# Mutating a minibinder against Lsai_1036

A lone tyrosine stands out among the valines, leucines and charged residues of the binding site on UPF0125 protein Lsai_1036, from Legionellaceae. All structures and outcomes here are computed rather than measured, and may be mistaken.

Target sequence: MIKVEVVYVPVTKAVVHRALDLKPGATVSDALHASEIYEIHPETRGYSVGIFSKQVSLAHVLKEGDRIEIYRPLILDPKESRRKKANVLSEKNKI

Starting 64-residue minibinder: SPEQERALRIARRYAQPEDVRAFERALASGKMSAETLINFLLAQPGLPEDVRANLRAQRARLRQ

Folding the sequences together gives this model.
């Protein structure tokens, strides 16, 4: 058996961190199925996955100690950071 | 931890408030590492290259 992990950070719910024991030769697809992540968080079916910061395919063969990370797409915007400072001023007006 | 706070500082600058709160809860739970947050941010296409380089340097320090 090989030991692997699956990690996913949803927006509103608790982080998913699943430790799994799989047969040697198991793939990323096998781990995602065993973790039940598609059932618990169906939105993950379309997300990219990575191992140690490298995006991998679902057919990628796992090794002992691999951590599968599911990357939810974010809206990242340096202008949004600037507007966040403006929103802090707006929050100050809420009394 | 200082490592968590360093990565969160970048997330707070660029990510939406609800995403930052999700990261904060995940780190506080002990179920997500600072490295995983860094990898999550590096997986996103919209970061400036100097920010990406900063994140890679943070990750390199964690792996030592």
């Amino acid at each position: 058996m090989i030991k692997v992990e699956v990690v996913y950070v949803p927006v509103t719910k608790a982080v998913v961190h699943r430790a799994l024991d799989l047969k040697p030769g198991a793939t990323v697809s096998d781990a995602l199925h065993a973790s039940e992540i598609y059932e618990i968080h169906p939105e993950t079916r379309g997300y990219s996955v990575g191992i140690f910061s490298k995006q991998v395919s679902l057919a990628h063969v796992l090794k002992e100690g691999d951590r599968i990370e599911i990357y939810r797409p974010l809206i990242l915007d340096p202008k949004e950071s600037r507007r966040k400072k403006a929103n802090v001023l707006s929050e100050k007006n809420k009394i | 931890s200082p490592e968590q706070e360093r990565a969160l500082r970048i997330a707070r600058r660029y990510a939406q408030p609800e995403d930052v709160r999700a990261f904060e809860r995940a780190l506080a739970s002990g179920k997500m590492s600072a490295e995983t947050l860094i990898n999550f941010l590096l997986a996103q296409p919209g970061l400036p290259e100097d920010v990406r380089a900063n994140l890679r340097a943070q990750r390199a320090r964690l792996r030592q």

The binder's helix 2 covers target Val9, Val11 and Val15, while helix 3 crosses target Ser53, Arg67, Glu69 and Tyr71.

## Ala26 to Arg, Gln44 to Trp

Problem: Do these mutations strengthen or weaken the predicted complex?

Solution: They weaken it greatly, leaving no reliable pose. Arginine may crowd target Val9 and Val15, where Ala26 sits, and tryptophan probably disrupts loop residue Gln44's hydrogen bonds to the target backbone.

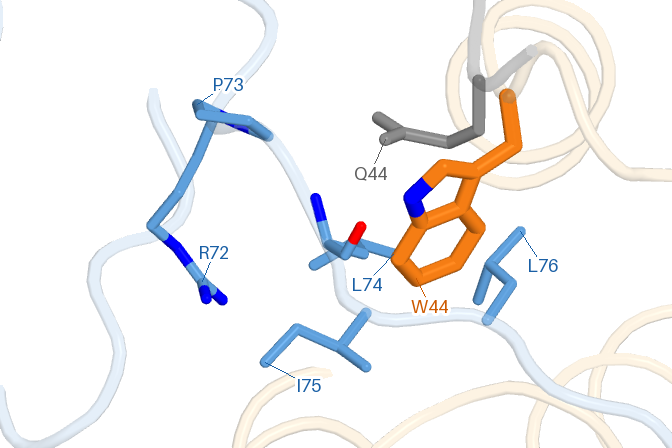
Gln44 (gray) to Trp (orange), overlaid on the earlier pose, with target Arg72 to Leu76 (blue). Only one of the repeated predictions is pictured each time, with dashes for its possible hydrogen bonds; the text follows the consensus of the predictions, so the two can differ.

## Asp19 to Phe

Problem: Is this mutant predicted to bind better than the starting design?

Solution: No, they are on par. Helix 2 trades a salt bridge with target Arg72 for packing against Val11 and Arg72. The pose shifts and backbone hydrogen bonds change partners, so gains may offset losses.

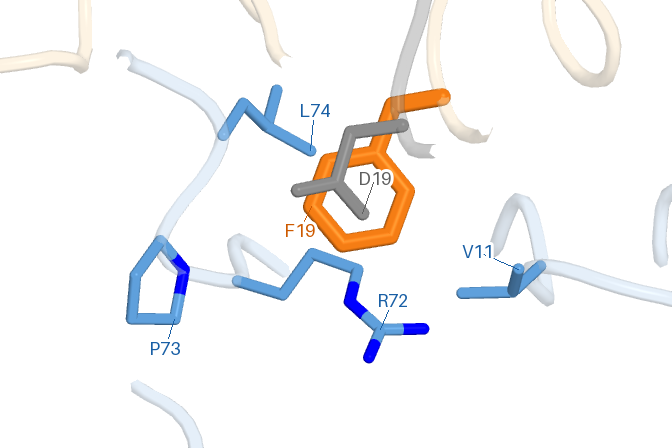
Asp19 to Phe, with target Val11, Arg72 and Leu74.

## Asn39 to Trp, Leu47 to Ile

Problem: Would you expect this pair to loosen the binder's hold?

Solution: Yes, the predicted hold loosens sharply. Asn39 in helix 3 hydrogen-bonds to target Glu69, and loop residue Leu47 meets target Leu76. The mutant has no dependable pose, perhaps because tryptophan is too bulky.

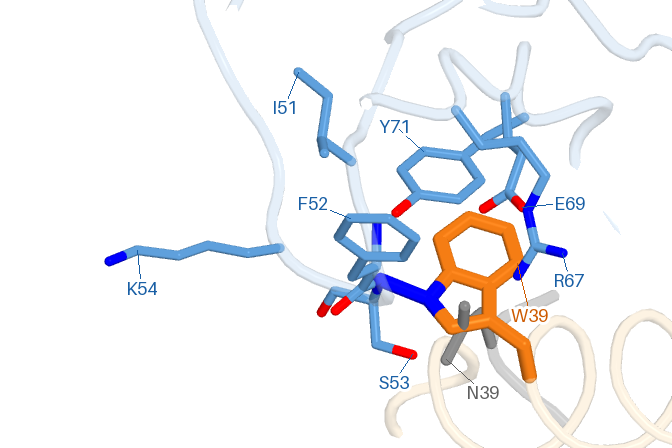
Asn39 to Trp, with target Ser53, Glu69 and Tyr71.

## Phe40 to Ile

Problem: Characterise this mutation's effect on predicted binding.

Solution: Very favourable. In helix 3, phenylalanine touches target Val9, Tyr71, Arg72 and Leu74, whereas isoleucine keeps only Tyr71. The contacts do not explain the gain, though a smaller hydrophobic group may fit with less strain. This becomes the best design so far.

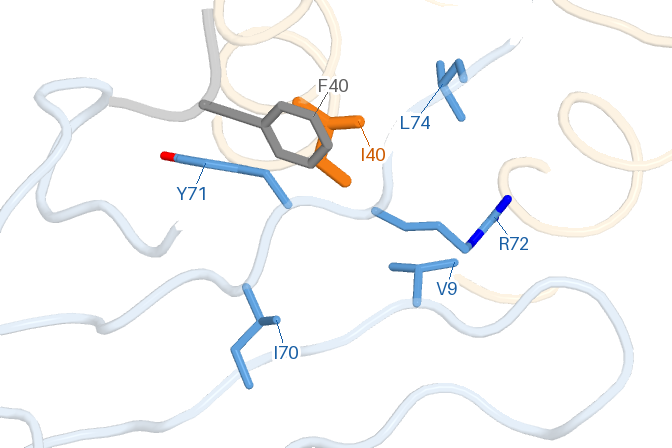
Phe40 to Ile, with target Val9, Tyr71 and Leu74.

## Arg9 to His

Problem: Does this mutation strengthen or weaken the modelled complex?

Solution: It makes little difference. Neither side chain in helix 1 keeps contact with the target, which probably explains the tie. Arg9 stays.

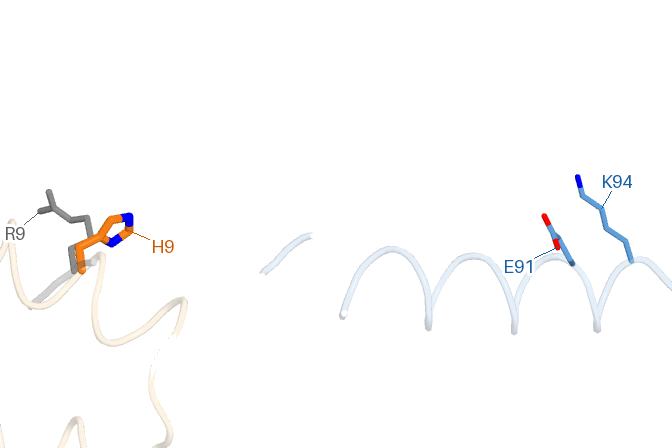
Arg9 to His, with target Glu91 and Lys94.

## Arg13 to Gln, Gln16 to Thr, Asn39 to Arg, Gln44 to Leu

Problem: Is this mutant predicted to outperform the best design so far?

Solution: No, it is far poorer, and its placement is uncertain. The original Arg13 only grazes target Glu80, but Gln16 and Gln44 hydrogen-bond to the target backbone, and Asn39 to target Glu69. Disturbing those bonds may be responsible.

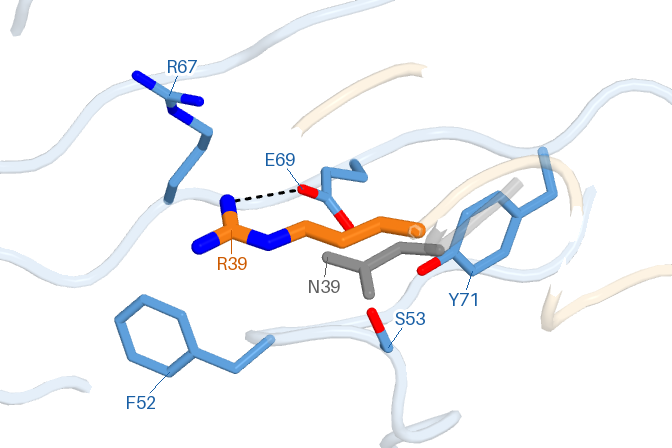
Asn39 to Arg, with target Ser53, Arg67 and Glu69.

## Glu35 to Arg, Asn39 to Ser

Problem: Would you expect these helix 3 mutations to loosen the hold?

Solution: Yes, the modelled hold loosens. Ser39 hydrogen-bonds to target Ser53 and Glu69, but position 35 exchanges its salt bridge with target Arg67 for packing against Phe52. The charge reversal is the likelier cause.

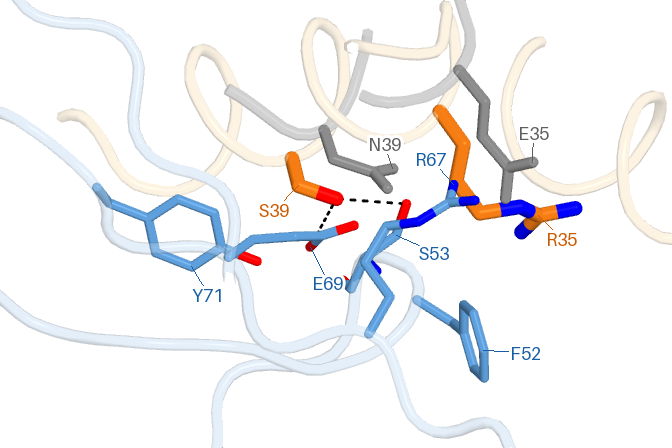
Asn39 to Ser and Glu35 to Arg, with target Phe52, Ser53 and Arg67.

## Gln16 to Pro, Asn39 to Thr

Problem: Characterise this pair's effect on computed binding.

Solution: Very unfavourable, with no convincing pose. Proline could distort the binder loop that hydrogen-bonds to target Ile75, while threonine, branched near the backbone, may fit poorly beside target Ser53 and Glu69.

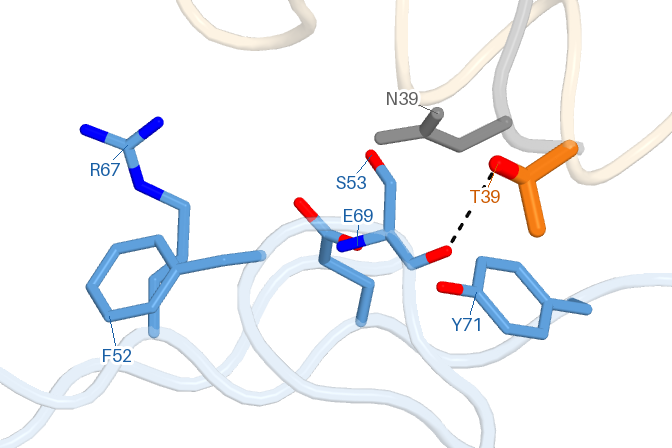
Asn39 to Thr, with target Ser53, Glu69 and Tyr71.

## Ser29 to Tyr

Problem: Does this mutation strengthen or weaken the predicted complex?

Solution: It weakens it greatly. Serine in helix 2 brushes target Val15, while tyrosine finds no lasting partner. Elsewhere, binder Glu35 and Thr36 lose their bonds to target Arg67, which may outweigh new hydrogen bonds to His17 and Ser53.

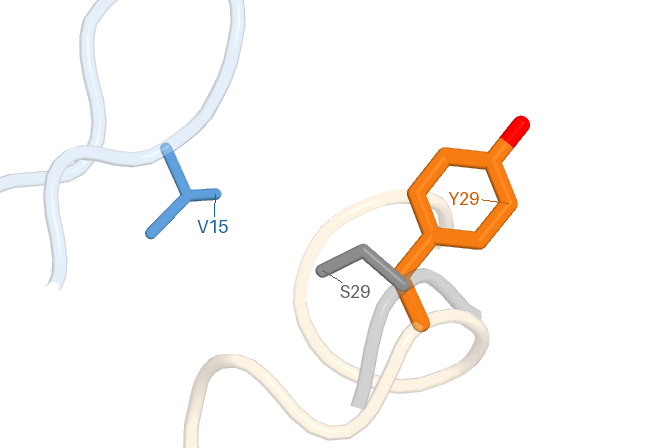
Ser29 to Tyr, with target Val15.

## Gln16 to Pro, Gln44 to Leu

Problem: Is this version predicted to bind better than the best design so far?

Solution: No, much worse, and no trustworthy pose emerges. Gln16 hydrogen-bonds to the target backbone at Ile75, and Gln44 at Arg72 and Leu74. Neither new side chain can do so, a plausible reason for the loss.

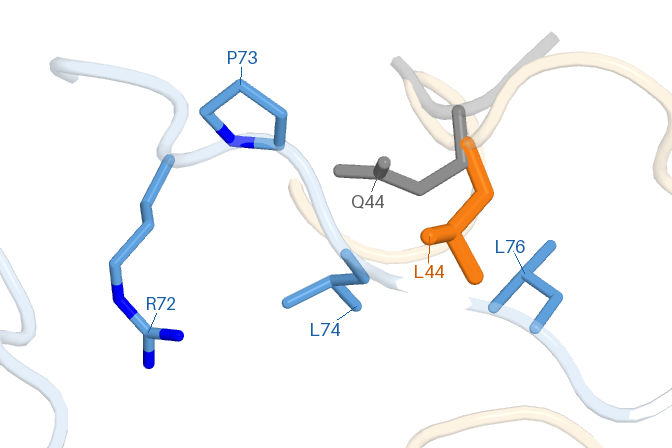
Gln44 to Leu, overlaid on the earlier pose, with target Arg72, Leu74 and Leu76.

## Ile10 to Val, Asn39 to Ser

Problem: Would you expect these mutations to loosen the hold?

Solution: No, the predicted hold tightens, and both are carried forward. Ser39 stays against target Ser53, gives up Glu69 and Tyr71, and hydrogen-bonds to Arg67. A small hydroxyl group may suit this polar patch. Position 10 in helix 1 has no stable target contact either way, but could contribute indirectly.

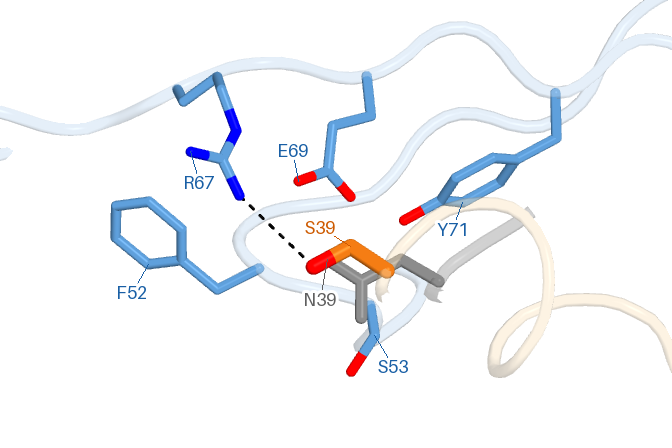
Asn39 to Ser, with target Ser53, Arg67 and Glu69.

## Tyr14 to Leu, Ala15 to Leu, Leu42 to Tyr, Arg63 to Gln

Problem: Characterise their combined effect on predicted binding.

Solution: Favourable, and all four are kept. Leu14 adds packing against target Leu76 while retaining its backbone bond to Asp77. Where their predecessors make only glancing contacts, Leu15 meets target Leu74 and Tyr42 rests on target Ser53. Binder Ser39 shifts its hydrogen bonding from target Arg67 to Ser53, and position 63 still lacks a steady partner. Added packing plausibly helps, though no mutation is isolated.

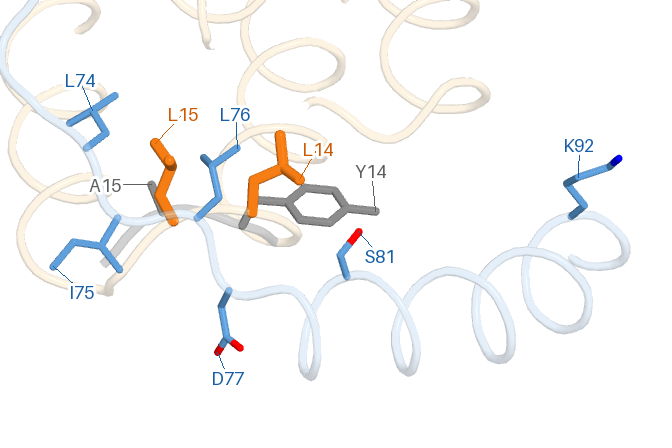
Tyr14 to Leu and Ala15 to Leu, with target Leu74, Leu76 and Asp77.

## Thr36 to Asn

Problem: Does this mutation strengthen or weaken the computed complex?

Solution: It weakens it severely. Threonine in helix 3 touches target Val7 and hydrogen-bonds to Arg67, whereas asparagine merely leans on Arg67. Threonine's methyl and hydroxyl seem to suit this boundary between nonpolar and charged surface.

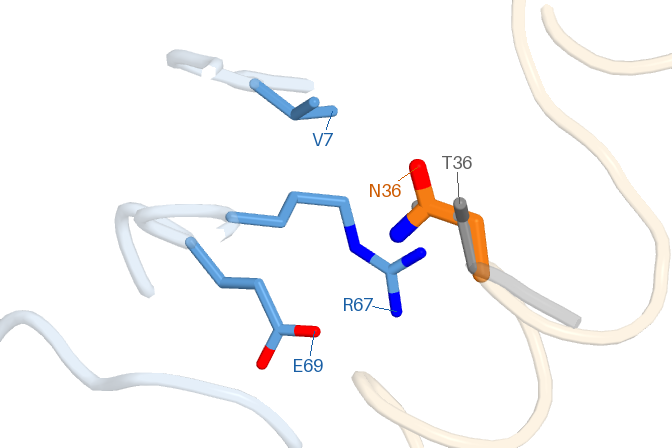
Thr36 to Asn, with target Val7, Arg67 and Glu69.

## Arg13 to Asn, Leu14 to Asn

Problem: Is this helix 1 mutant predicted to beat the best design so far?

Solution: No, they are about level, so it is set aside. Position 13 remains peripheral. Asn14 loses target Leu76 but keeps the backbone bond to Asp77, and new bonds from binder Gln16 and Asp19 to target Ile75 may compensate.

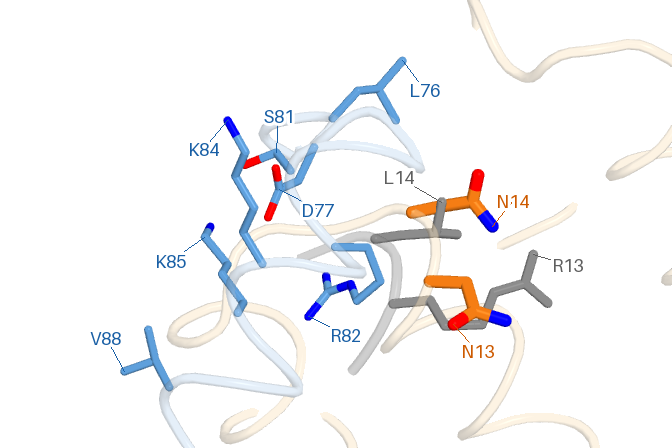
Leu14 to Asn and Arg13 to Asn, with target Leu76, Asp77 and Lys84.

## Asp19 to Val, Ser39 to Leu

Problem: Would you expect this pair to loosen the hold?

Solution: Yes, the predicted hold is far looser, with no reliable pose. Valine cannot form the salt bridge to target Arg72, nor can leucine replace serine's side-chain bonds to target Ser53 and Glu69. Either loss could matter.

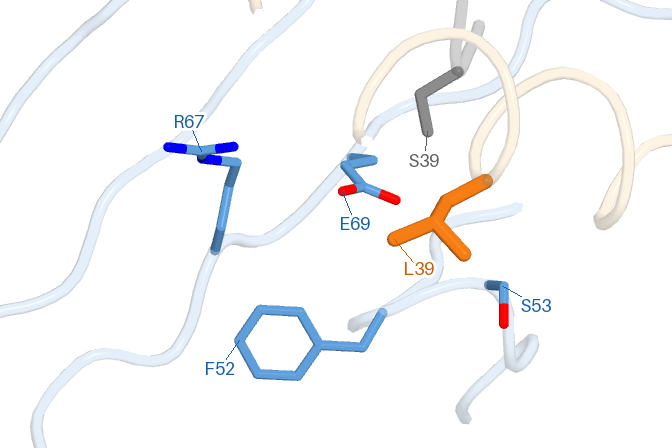
Ser39 to Leu, with target Ser53, Arg67 and Glu69.

## Leu14 to Tyr, Tyr42 to Leu

Problem: Characterise the effect of these reversions on modelled binding.

Solution: Unfavourable. Position 14 moves from target Leu76 to Pro78, Leu42 only skims target Ser53, and binder Ser39 trades side-chain bonds with target Ser53 and Glu69 for one with Arg67. Since the earlier Asn14 mutant tolerates losing Leu76, the change at 42 may matter more.

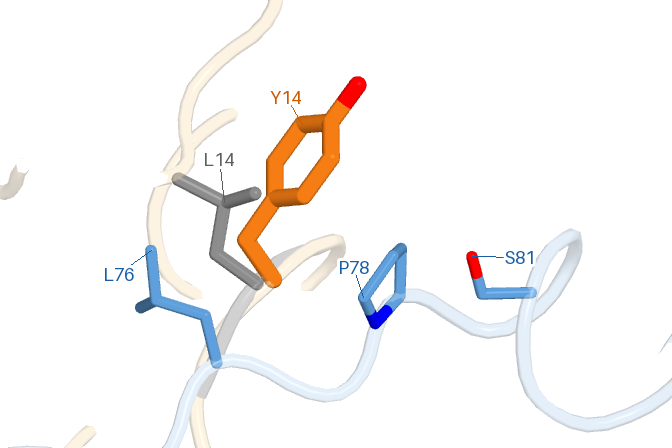
Leu14 to Tyr, with target Leu76, Pro78 and Ser81.

## Leu15 to Ala, Ala26 to Leu, Glu35 to Arg, Arg56 to Val

Problem: Do these mutations strengthen or weaken the predicted complex?

Solution: They weaken it greatly, leaving the pose unresolved. Possible causes are lost packing between Leu15 and target Leu74, crowding of target Val9 and Val15 by Leu26, and loss of Glu35's salt bridge to target Arg67. Binder Arg56, in helix 4, has no persistent target contact to lose.

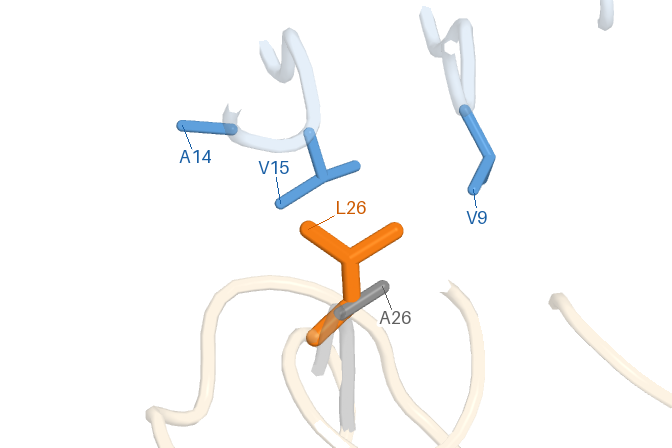
Ala26 to Leu, overlaid on the earlier pose, with target Val9, Ala14 and Val15.

## What this target wants

The overall best design combines Ile10 to Val, Tyr14 to Leu, Ala15 to Leu, Asn39 to Ser, Phe40 to Ile, Leu42 to Tyr and Arg63 to Gln. It is predicted to bind far better than the start, with a confidently modelled interface.

Final sequence: SPEQERALRVARRLLQPEDVRAFERALASGKMSAETLISILYAQPGLPEDVRANLRAQRARLQQ

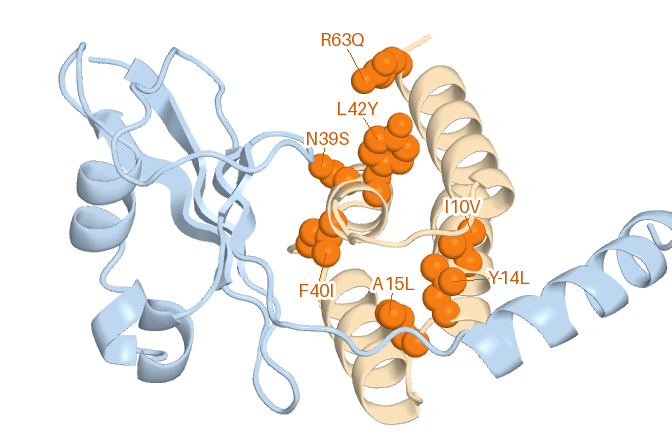
The final complex, with the target pale blue, the binder pale orange and the mutated side chains as orange spheres.

The predictions favour a closely fitted helix 3. Single mutations support isoleucine over phenylalanine at 40, against target Tyr71, and threonine over asparagine at 36, against target Val7 and Arg67. Combined mutations suggest an acidic residue at 35 for target Arg67, with a small polar serine at 39 and tyrosine at 42 for target Ser53.

Elsewhere, the favoured design lays nonpolar Ala22, Phe23 and Ala26 over the target's valines, and Leu14 and Leu15 over its leucines. Binder positions 14 and 19 tolerate some variation.

The predictions disfavour tyrosine at binder position 29. They also disfavour mutants with bulky residues at 26 or 39, arginine at 35, or replacements for Gln16 or Gln44, although these are tested only alongside other mutations.